Side-chain requirements of a minibinder against a bacterial HEPN domain

A surface that mixes charged side chains with exposed nonpolar ones poses a double problem: a partner must cover the nonpolar patches while repaying the cost of stripping water from the charges. The site studied here, on a bacterial HEPN domain-containing protein, was of this kind, with lysines and arginines set among small, aliphatic and aromatic residues on a largely helical face.

Target sequence: MNSEPNINSVLRKAKYKLKTAHIDFENGQYDDAVSRAYYAVYHAMTAALLFKGQVYSSHARTIGAFNRDLIKSGVFPKNFTRMIHDLFDDRQLGDYDVDMSFEREIAEKNIKNAEMILSAVEKYLFG

Starting minibinder, 73 residues: EDEDEEVDEIMAELLKKELVFAIKKIKEKAKNGKISKEEEKKLIEKAIDDNRFYFEGTEGAEEFEEVVEELLQ

Structure prediction before any mutation:
Amino acid sequence: MNSEPNINSVLRKAKYKLKTAHIDFENGQYDDAVSRAYYAVYHAMTAALLFKGQVYSSHARTIGAFNRDLIKSGVFPKNFTRMIHDLFDDRQLGDYDVDMSFEREIAEKNIKNAEMILSAVEKYLFG
Amino acid sequence: EDEDEEVDEIMAELLKKELVFAIKKIKEKAKNGKISKEEEKKLIEKAIDDNRFYFEGTEGAEEFEEVVEELLQ
Repeated sequence: MNSEPNINSVLRKAKYKLKTAHIDFENGQYDDAVSRAYYAVYHAMTAALLFKGQVYSSHARTIGAFNRDLIKSGVFPKNFTRMIHDLFDDRQLGDYDVDMSFEREIAEKNIKNAEMILSAVEKYLFG
Repeated sequence: EDEDEEVDEIMAELLKKELVFAIKKIKEKAKNGKISKEEEKKLIEKAIDDNRFYFEGTEGAEEFEEVVEELLQ
């Protein structure tokens, strides 16, 4: 059944998405890099919530729960909320607007923010 | 504190935008005949419930329900 992914498997997905985002970035595929950076963060949030025994089936519930239980609680810095918002917004805009093309600087920023969140989540899980 | 209020505002903006976008995509599928009217209603209700999850018991709950009413009519 689909109830068995463990924290390590989910975190491995997050790391793989981040690695692929870097590859896309190096190849000038900034729209793809933006998308993968968001999904790296999404999987990192899922792993952190799973560590608390929480599993959600939607982006809205996952992001909301992460903000409520892990950011507002003080586990992660409050500036992560803005970083997650920007990552989500840029991924959504890229998917919604077929004429949208991201600049190198936006993709670079989103990857760096994704790295910061993933690193913080990894420290929370294993530190 | 001011940081907590800003965090709440940012999250509310994110979730409202996600809901608006989700409902728009669901309505497009129904308009194109890809899902039935009954499926459309169920998917819209689920999208609303997924977003309501965050707002329940908060000061933002009333404003969220106003957004829902506008999106449904």

The binder met this face with two helices. Each candidate was made from the best design so far, termed the parent, and compared with it. Mutations always refer to the binder. All structures and binding outcomes were predicted by a computer model, and none was measured.

1. D50Y altered an aspartate in the second helix that hydrogen-bonded to target S58, formed a salt bridge with target R61 and packed against both. The mutation was predicted to be strongly deleterious. No reliable binding arrangement emerged, so the tyrosine's contacts were unknown. Losing the charge and adding a bulky ring were both plausible causes.

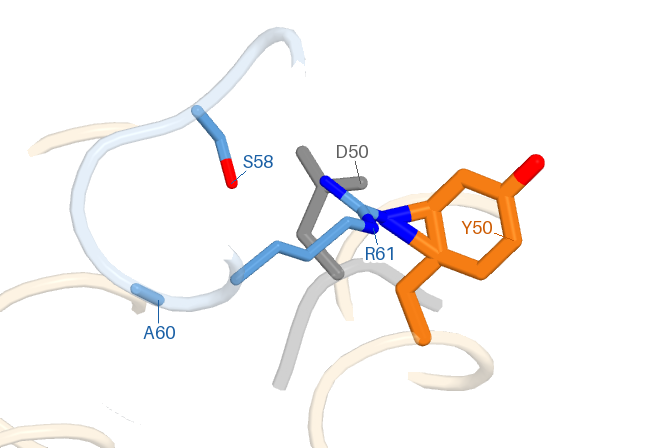
Binder mutation D50Y near target S58, A60 and R61, with the old side chain in gray, the new one in orange and target residues in blue. These views use one predicted model apiece and draw its polar contacts as dashes; the text counts only contacts that most of the models share.

2. I10V+K17Y changed two residues of the first helix: I10 lay against target T81, R82 and H85, while K17 formed a salt bridge with target D89. The prediction for this pair was deleterious. Valine kept the same neighbours, whereas tyrosine rested on target D89 and Q92 without an ion pair. Binder L14 also lost target I84, and binder F53 lost target R68. The missing salt bridge may have mattered, but neither mutation was tested alone.

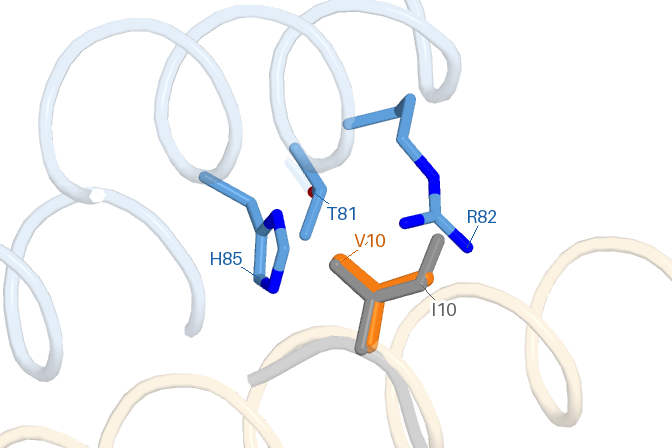
I10V beside target T81, R82 and H85.

3. F53Y+Y54Q modified adjacent aromatics in the second helix. F53 had contacted target Y56, R61 and R68, and Y54 had covered target G64 and hydrogen-bonded to N67. Together the mutations were predicted to be deleterious. Y53 retained only R61, and Q54 retained G64 without the hydrogen bond. Thinner packing at either position could have accounted for the result.

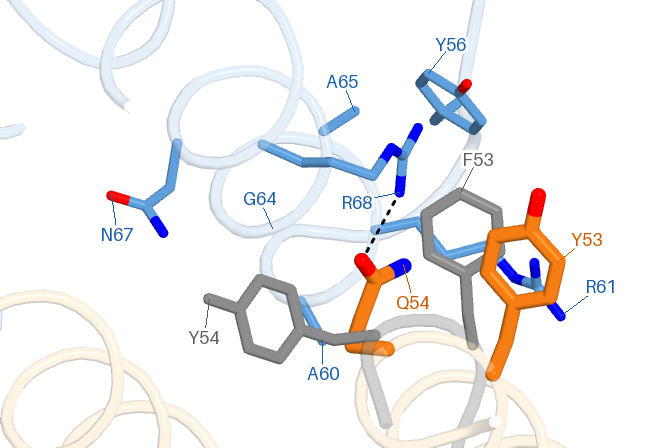
F53Y and Y54Q with target Y56, A60, R61, G64, A65, N67 and R68.

4. I10F put an aromatic ring in place of the isoleucine lying against target T81, R82 and H85. A strongly deleterious effect was predicted, and the binder could not be placed with confidence. The space probably suited a compact, branched side chain better than a broad, rigid ring.

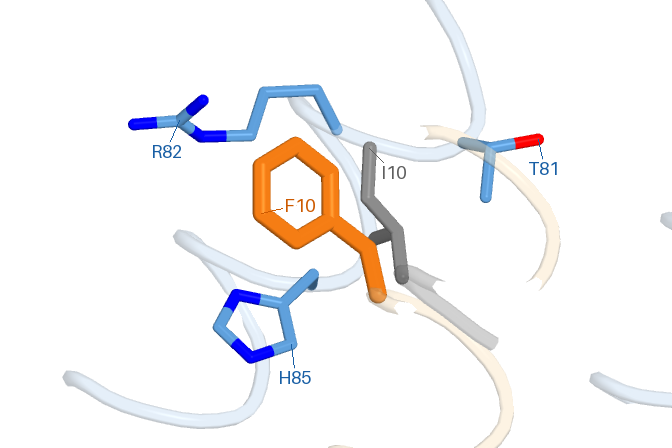
I10F among target T81, R82 and H85.

5. K46R exchanged a second-helix lysine that only grazed target S57 and S58. It was predicted to be neutral, and the parent was kept. Arginine made no persistent contact with the target, consistent with a peripheral position.

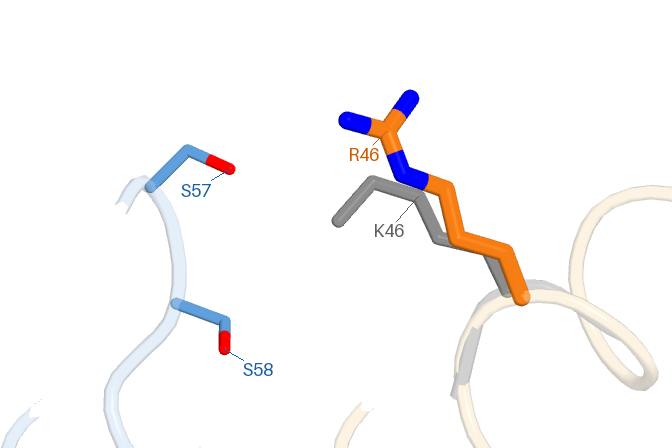
K46R near target S57 and S58.

6. D8E+N51Q lengthened two side chains by one methylene each. D8 had formed a salt bridge with target K72, and N51 had brushed target A60. The combination was predicted to be deleterious. E8 preserved the bridge and added packing against K72, and Q51 remained marginal, but binder D50 no longer packed against target S58. That loss, or the cost of ordering longer side chains, might have contributed.

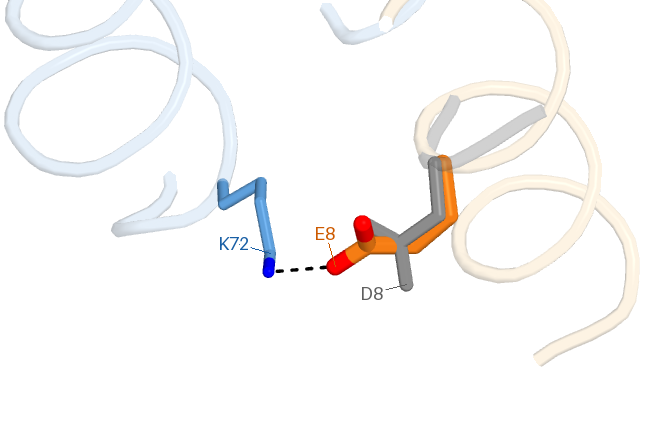
D8E next to target K72.

7. L15F+D50N enlarged the first-helix leucine resting on target A60 and neutralized the aspartate that engaged target S58 and R61. This candidate was predicted to be strongly deleterious, and yielded no dependable model of the complex. An amide cannot form a salt bridge with arginine, although crowding by the phenylalanine was also possible.

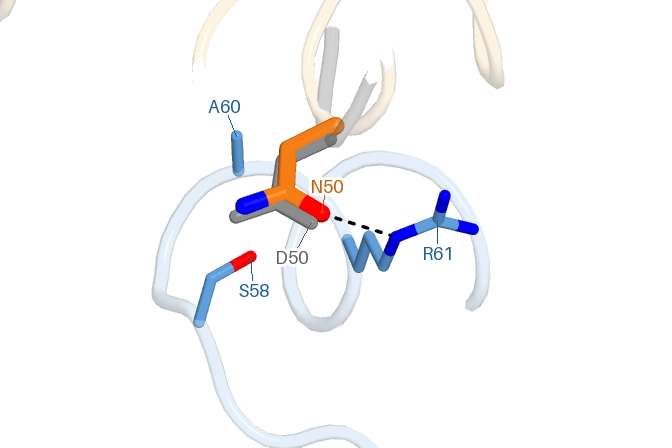
D50N with target S58, A60 and R61.

8. D4N removed the charge from an aspartate near the start of the first helix, which had formed a salt bridge with target K78. The mutation was predicted to be beneficial, and the candidate became the parent. N4 packed against target K72 and hydrogen-bonded to its backbone. Elsewhere, binder M11 reached target T81 and binder E13 formed a salt bridge with target R82, while binder Y54 lost its hydrogen bond to target N67. The amide, which unlike a carboxylate can donate hydrogen bonds, may have seated the helix more favorably.

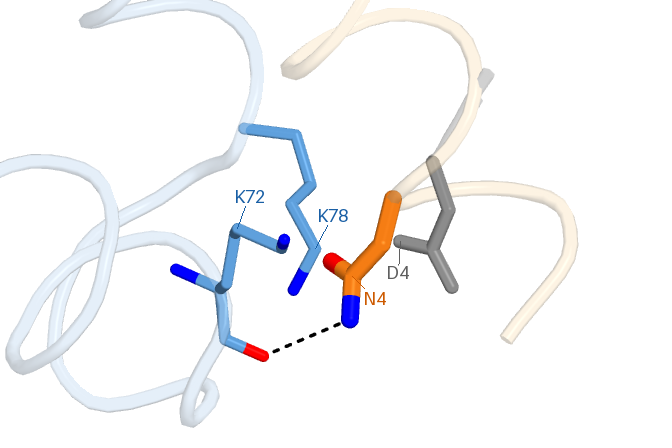
D4N with target K72 and K78.

9. E13N replaced the first-helix glutamate now paired with target R82. Its predicted effect was deleterious. N13 hydrogen-bonded to target H85 instead, and binder Y54 recovered its bond to target N67, but binder M11 lost target T81. The new hydrogen bonds apparently did not compensate for the lost ion pair and packing.

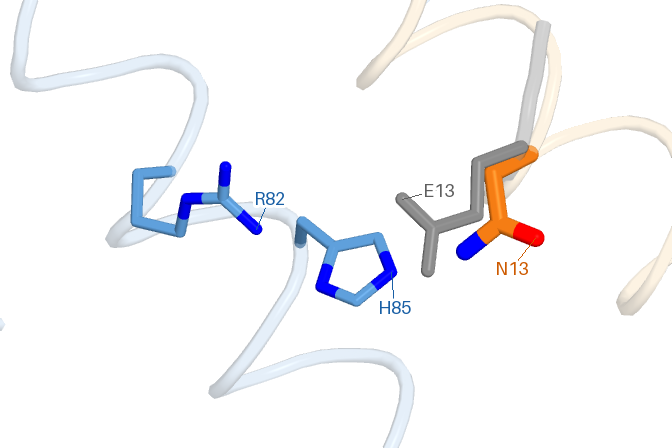
E13N beside target R82 and H85.

10. M11V+E18S shortened two residues of the first helix. M11 had touched target I63, N67 and T81, and E18 had lain against target F88 while hydrogen-bonding to Q92. The pair was predicted to be beneficial and was carried forward. V11 contacted only N67 and S18 only F88, so the contacts did not explain the gain. Shorter side chains may have been cheaper to immobilize, or serine cheaper to dehydrate, but the two contributions were not separated.

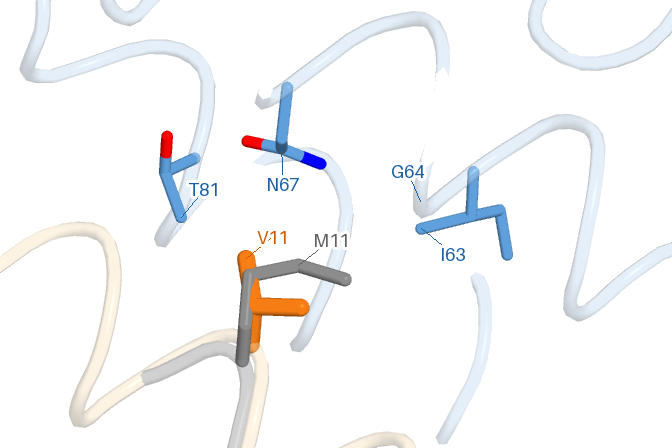
M11V with target I63, G64, N67 and T81.

11. D50E+F53W enlarged two residues of the second helix. In the current parent, D50 packed against target S58 and R61 and formed a salt bridge with the latter, while F53 touched target Y56, R61, A65 and R68. The prediction was strongly deleterious. E50 scarcely reached R61, and W53 contacted R61, G64 and A65 but left Y56 and R68. Binder V7 and D8 gained packing on target N67 and K72, respectively, while binder K24 lost target Y96. Keeping the charge was thus insufficient in this combination, perhaps because the larger residues shifted the binder.

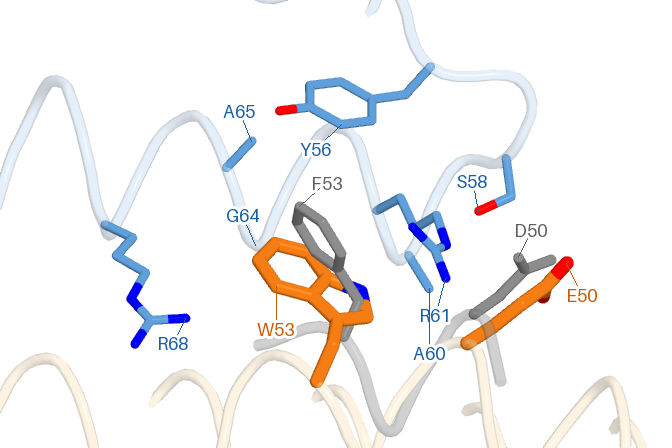
D50E and F53W with target Y56, S58, A60, R61, G64, A65 and R68.

12. K24H replaced a first-helix lysine that lay against target Y96 and hydrogen-bonded to it. The change was predicted to be neutral and was not adopted. Histidine held no lasting contact with the target, suggesting that the lysine's interactions at this edge had contributed little.

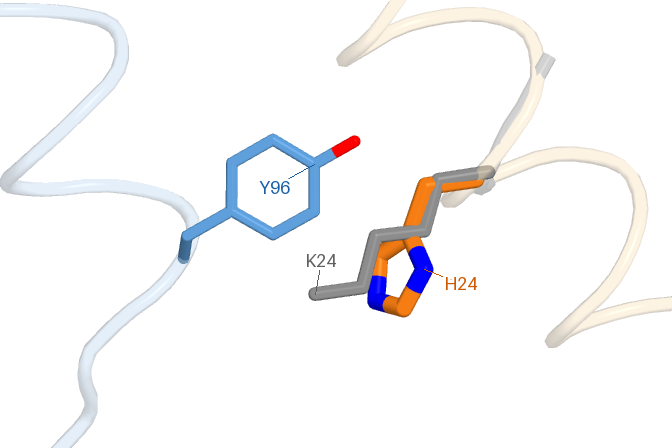
K24H near target Y96.

13. L15E introduced a charge where leucine rested on target A60. This was predicted to be deleterious. Glutamate only skimmed target A60 and G64, and binder K24 lost its hydrogen bond to target Y96. A carboxylate was probably a poor cover for small residues that offered no countercharge.

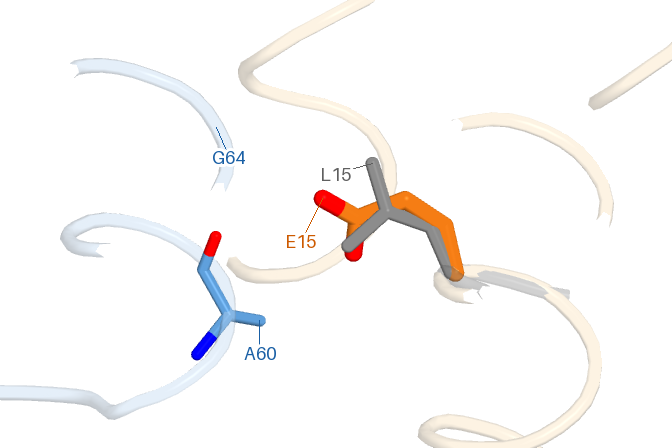
L15E facing target A60 and G64.

14. N51H substituted a ring for the second-helix asparagine that made only slight contact with target A60. A beneficial effect was predicted, and the candidate replaced the parent. H51 packed against A60, although binder K24 ceased to pack against target Y96. The flat imidazole seemingly covered the alanine's methyl group as neither asparagine nor glutamine had.

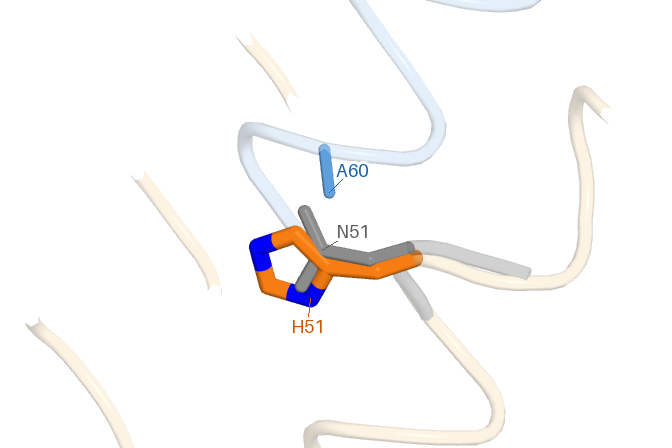
N51H beside target A60.

15. D50Q placed a longer, neutral amide at the position that contacted target S58 and formed the salt bridge with R61. It was predicted to be strongly deleterious. Q50 touched S58 but lost R61 entirely. Taken with the other variants at this position, the result suggested a need for both the charge and the short reach of aspartate.

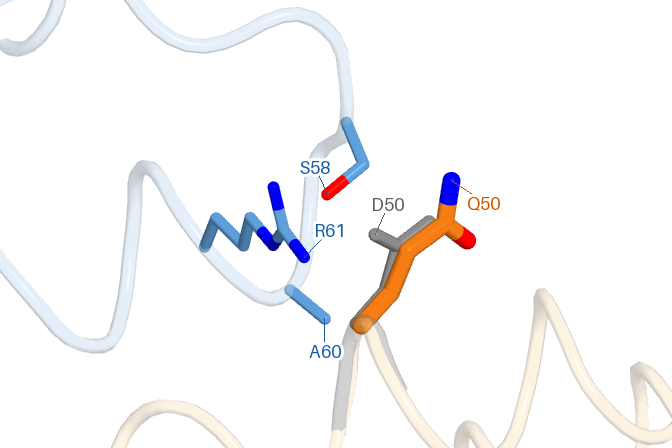
D50Q with target S58, A60 and R61.

16. I10M+F53L changed the isoleucine against target T81, R82 and H85, and the phenylalanine against target Y56, R61, A65 and R68. For this pair the prediction was strongly deleterious, with no trustworthy placement of the binder. Methionine lacked the branching of isoleucine, and leucine the flat face of phenylalanine, so either could have disturbed the fit.

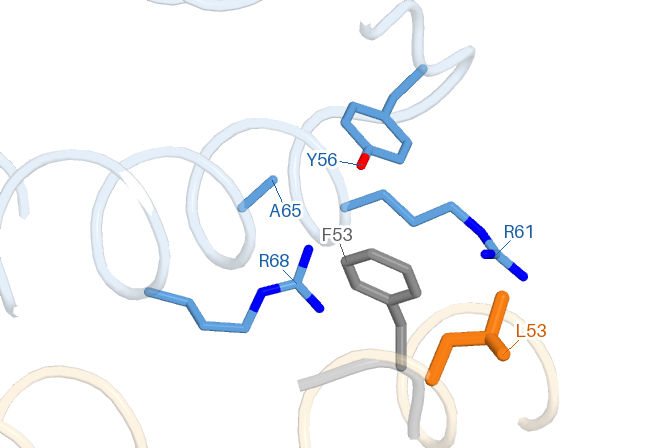
F53L, overlaid on the parent's pose, with target Y56, R61, A65 and R68.

The best design was candidate 14, which carried D4N+M11V+E18S+N51H. It was predicted to bind far better than the starting design, through a confidently modelled interface.

Its sequence: EDENEEVDEIVAELLKKSLVFAIKKIKEKAKNGKISKEEEKKLIEKAIDDHRFYFEGTEGAEEFEEVVEELLQ

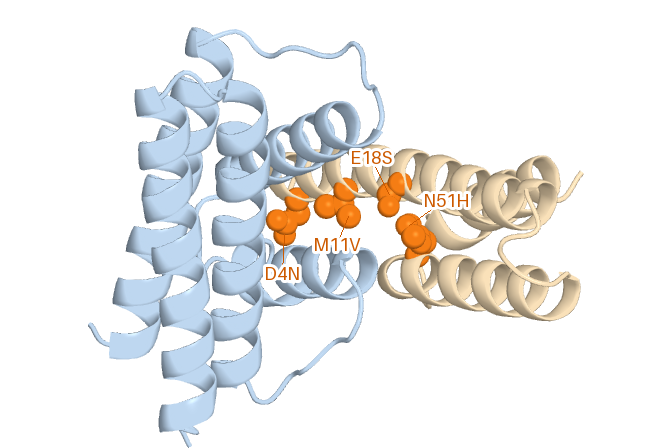
The complete complex, with the target in pale blue, the binder in pale orange and side chains differing from the start as orange spheres.

The predictions favored, most clearly, an aspartate at binder position 50 facing target S58 and R61. They also favored isoleucine at 10 against target T81, R82 and H85, and phenylalanine at 53 against target Y56, R61, A65 and R68, although position 53 was never varied alone. Target A60 was best covered by leucine at 15 and histidine at 51. Glutamate at 13 was preferred opposite target R82, and neutral asparagine at 4 beside target K72.

Evidence from paired mutations supported short side chains at binder positions 11 and 18, along with retention of D8, K17 and Y54. Binder V7, L14 and F21 supplied further packing but went untested, while positions 24 and 46 each tolerated the substitution tried. The changes to avoid, on these predictions, were any replacement of binder D50, an aromatic ring at 10, an acidic residue at 15 and loss of the charge at 13.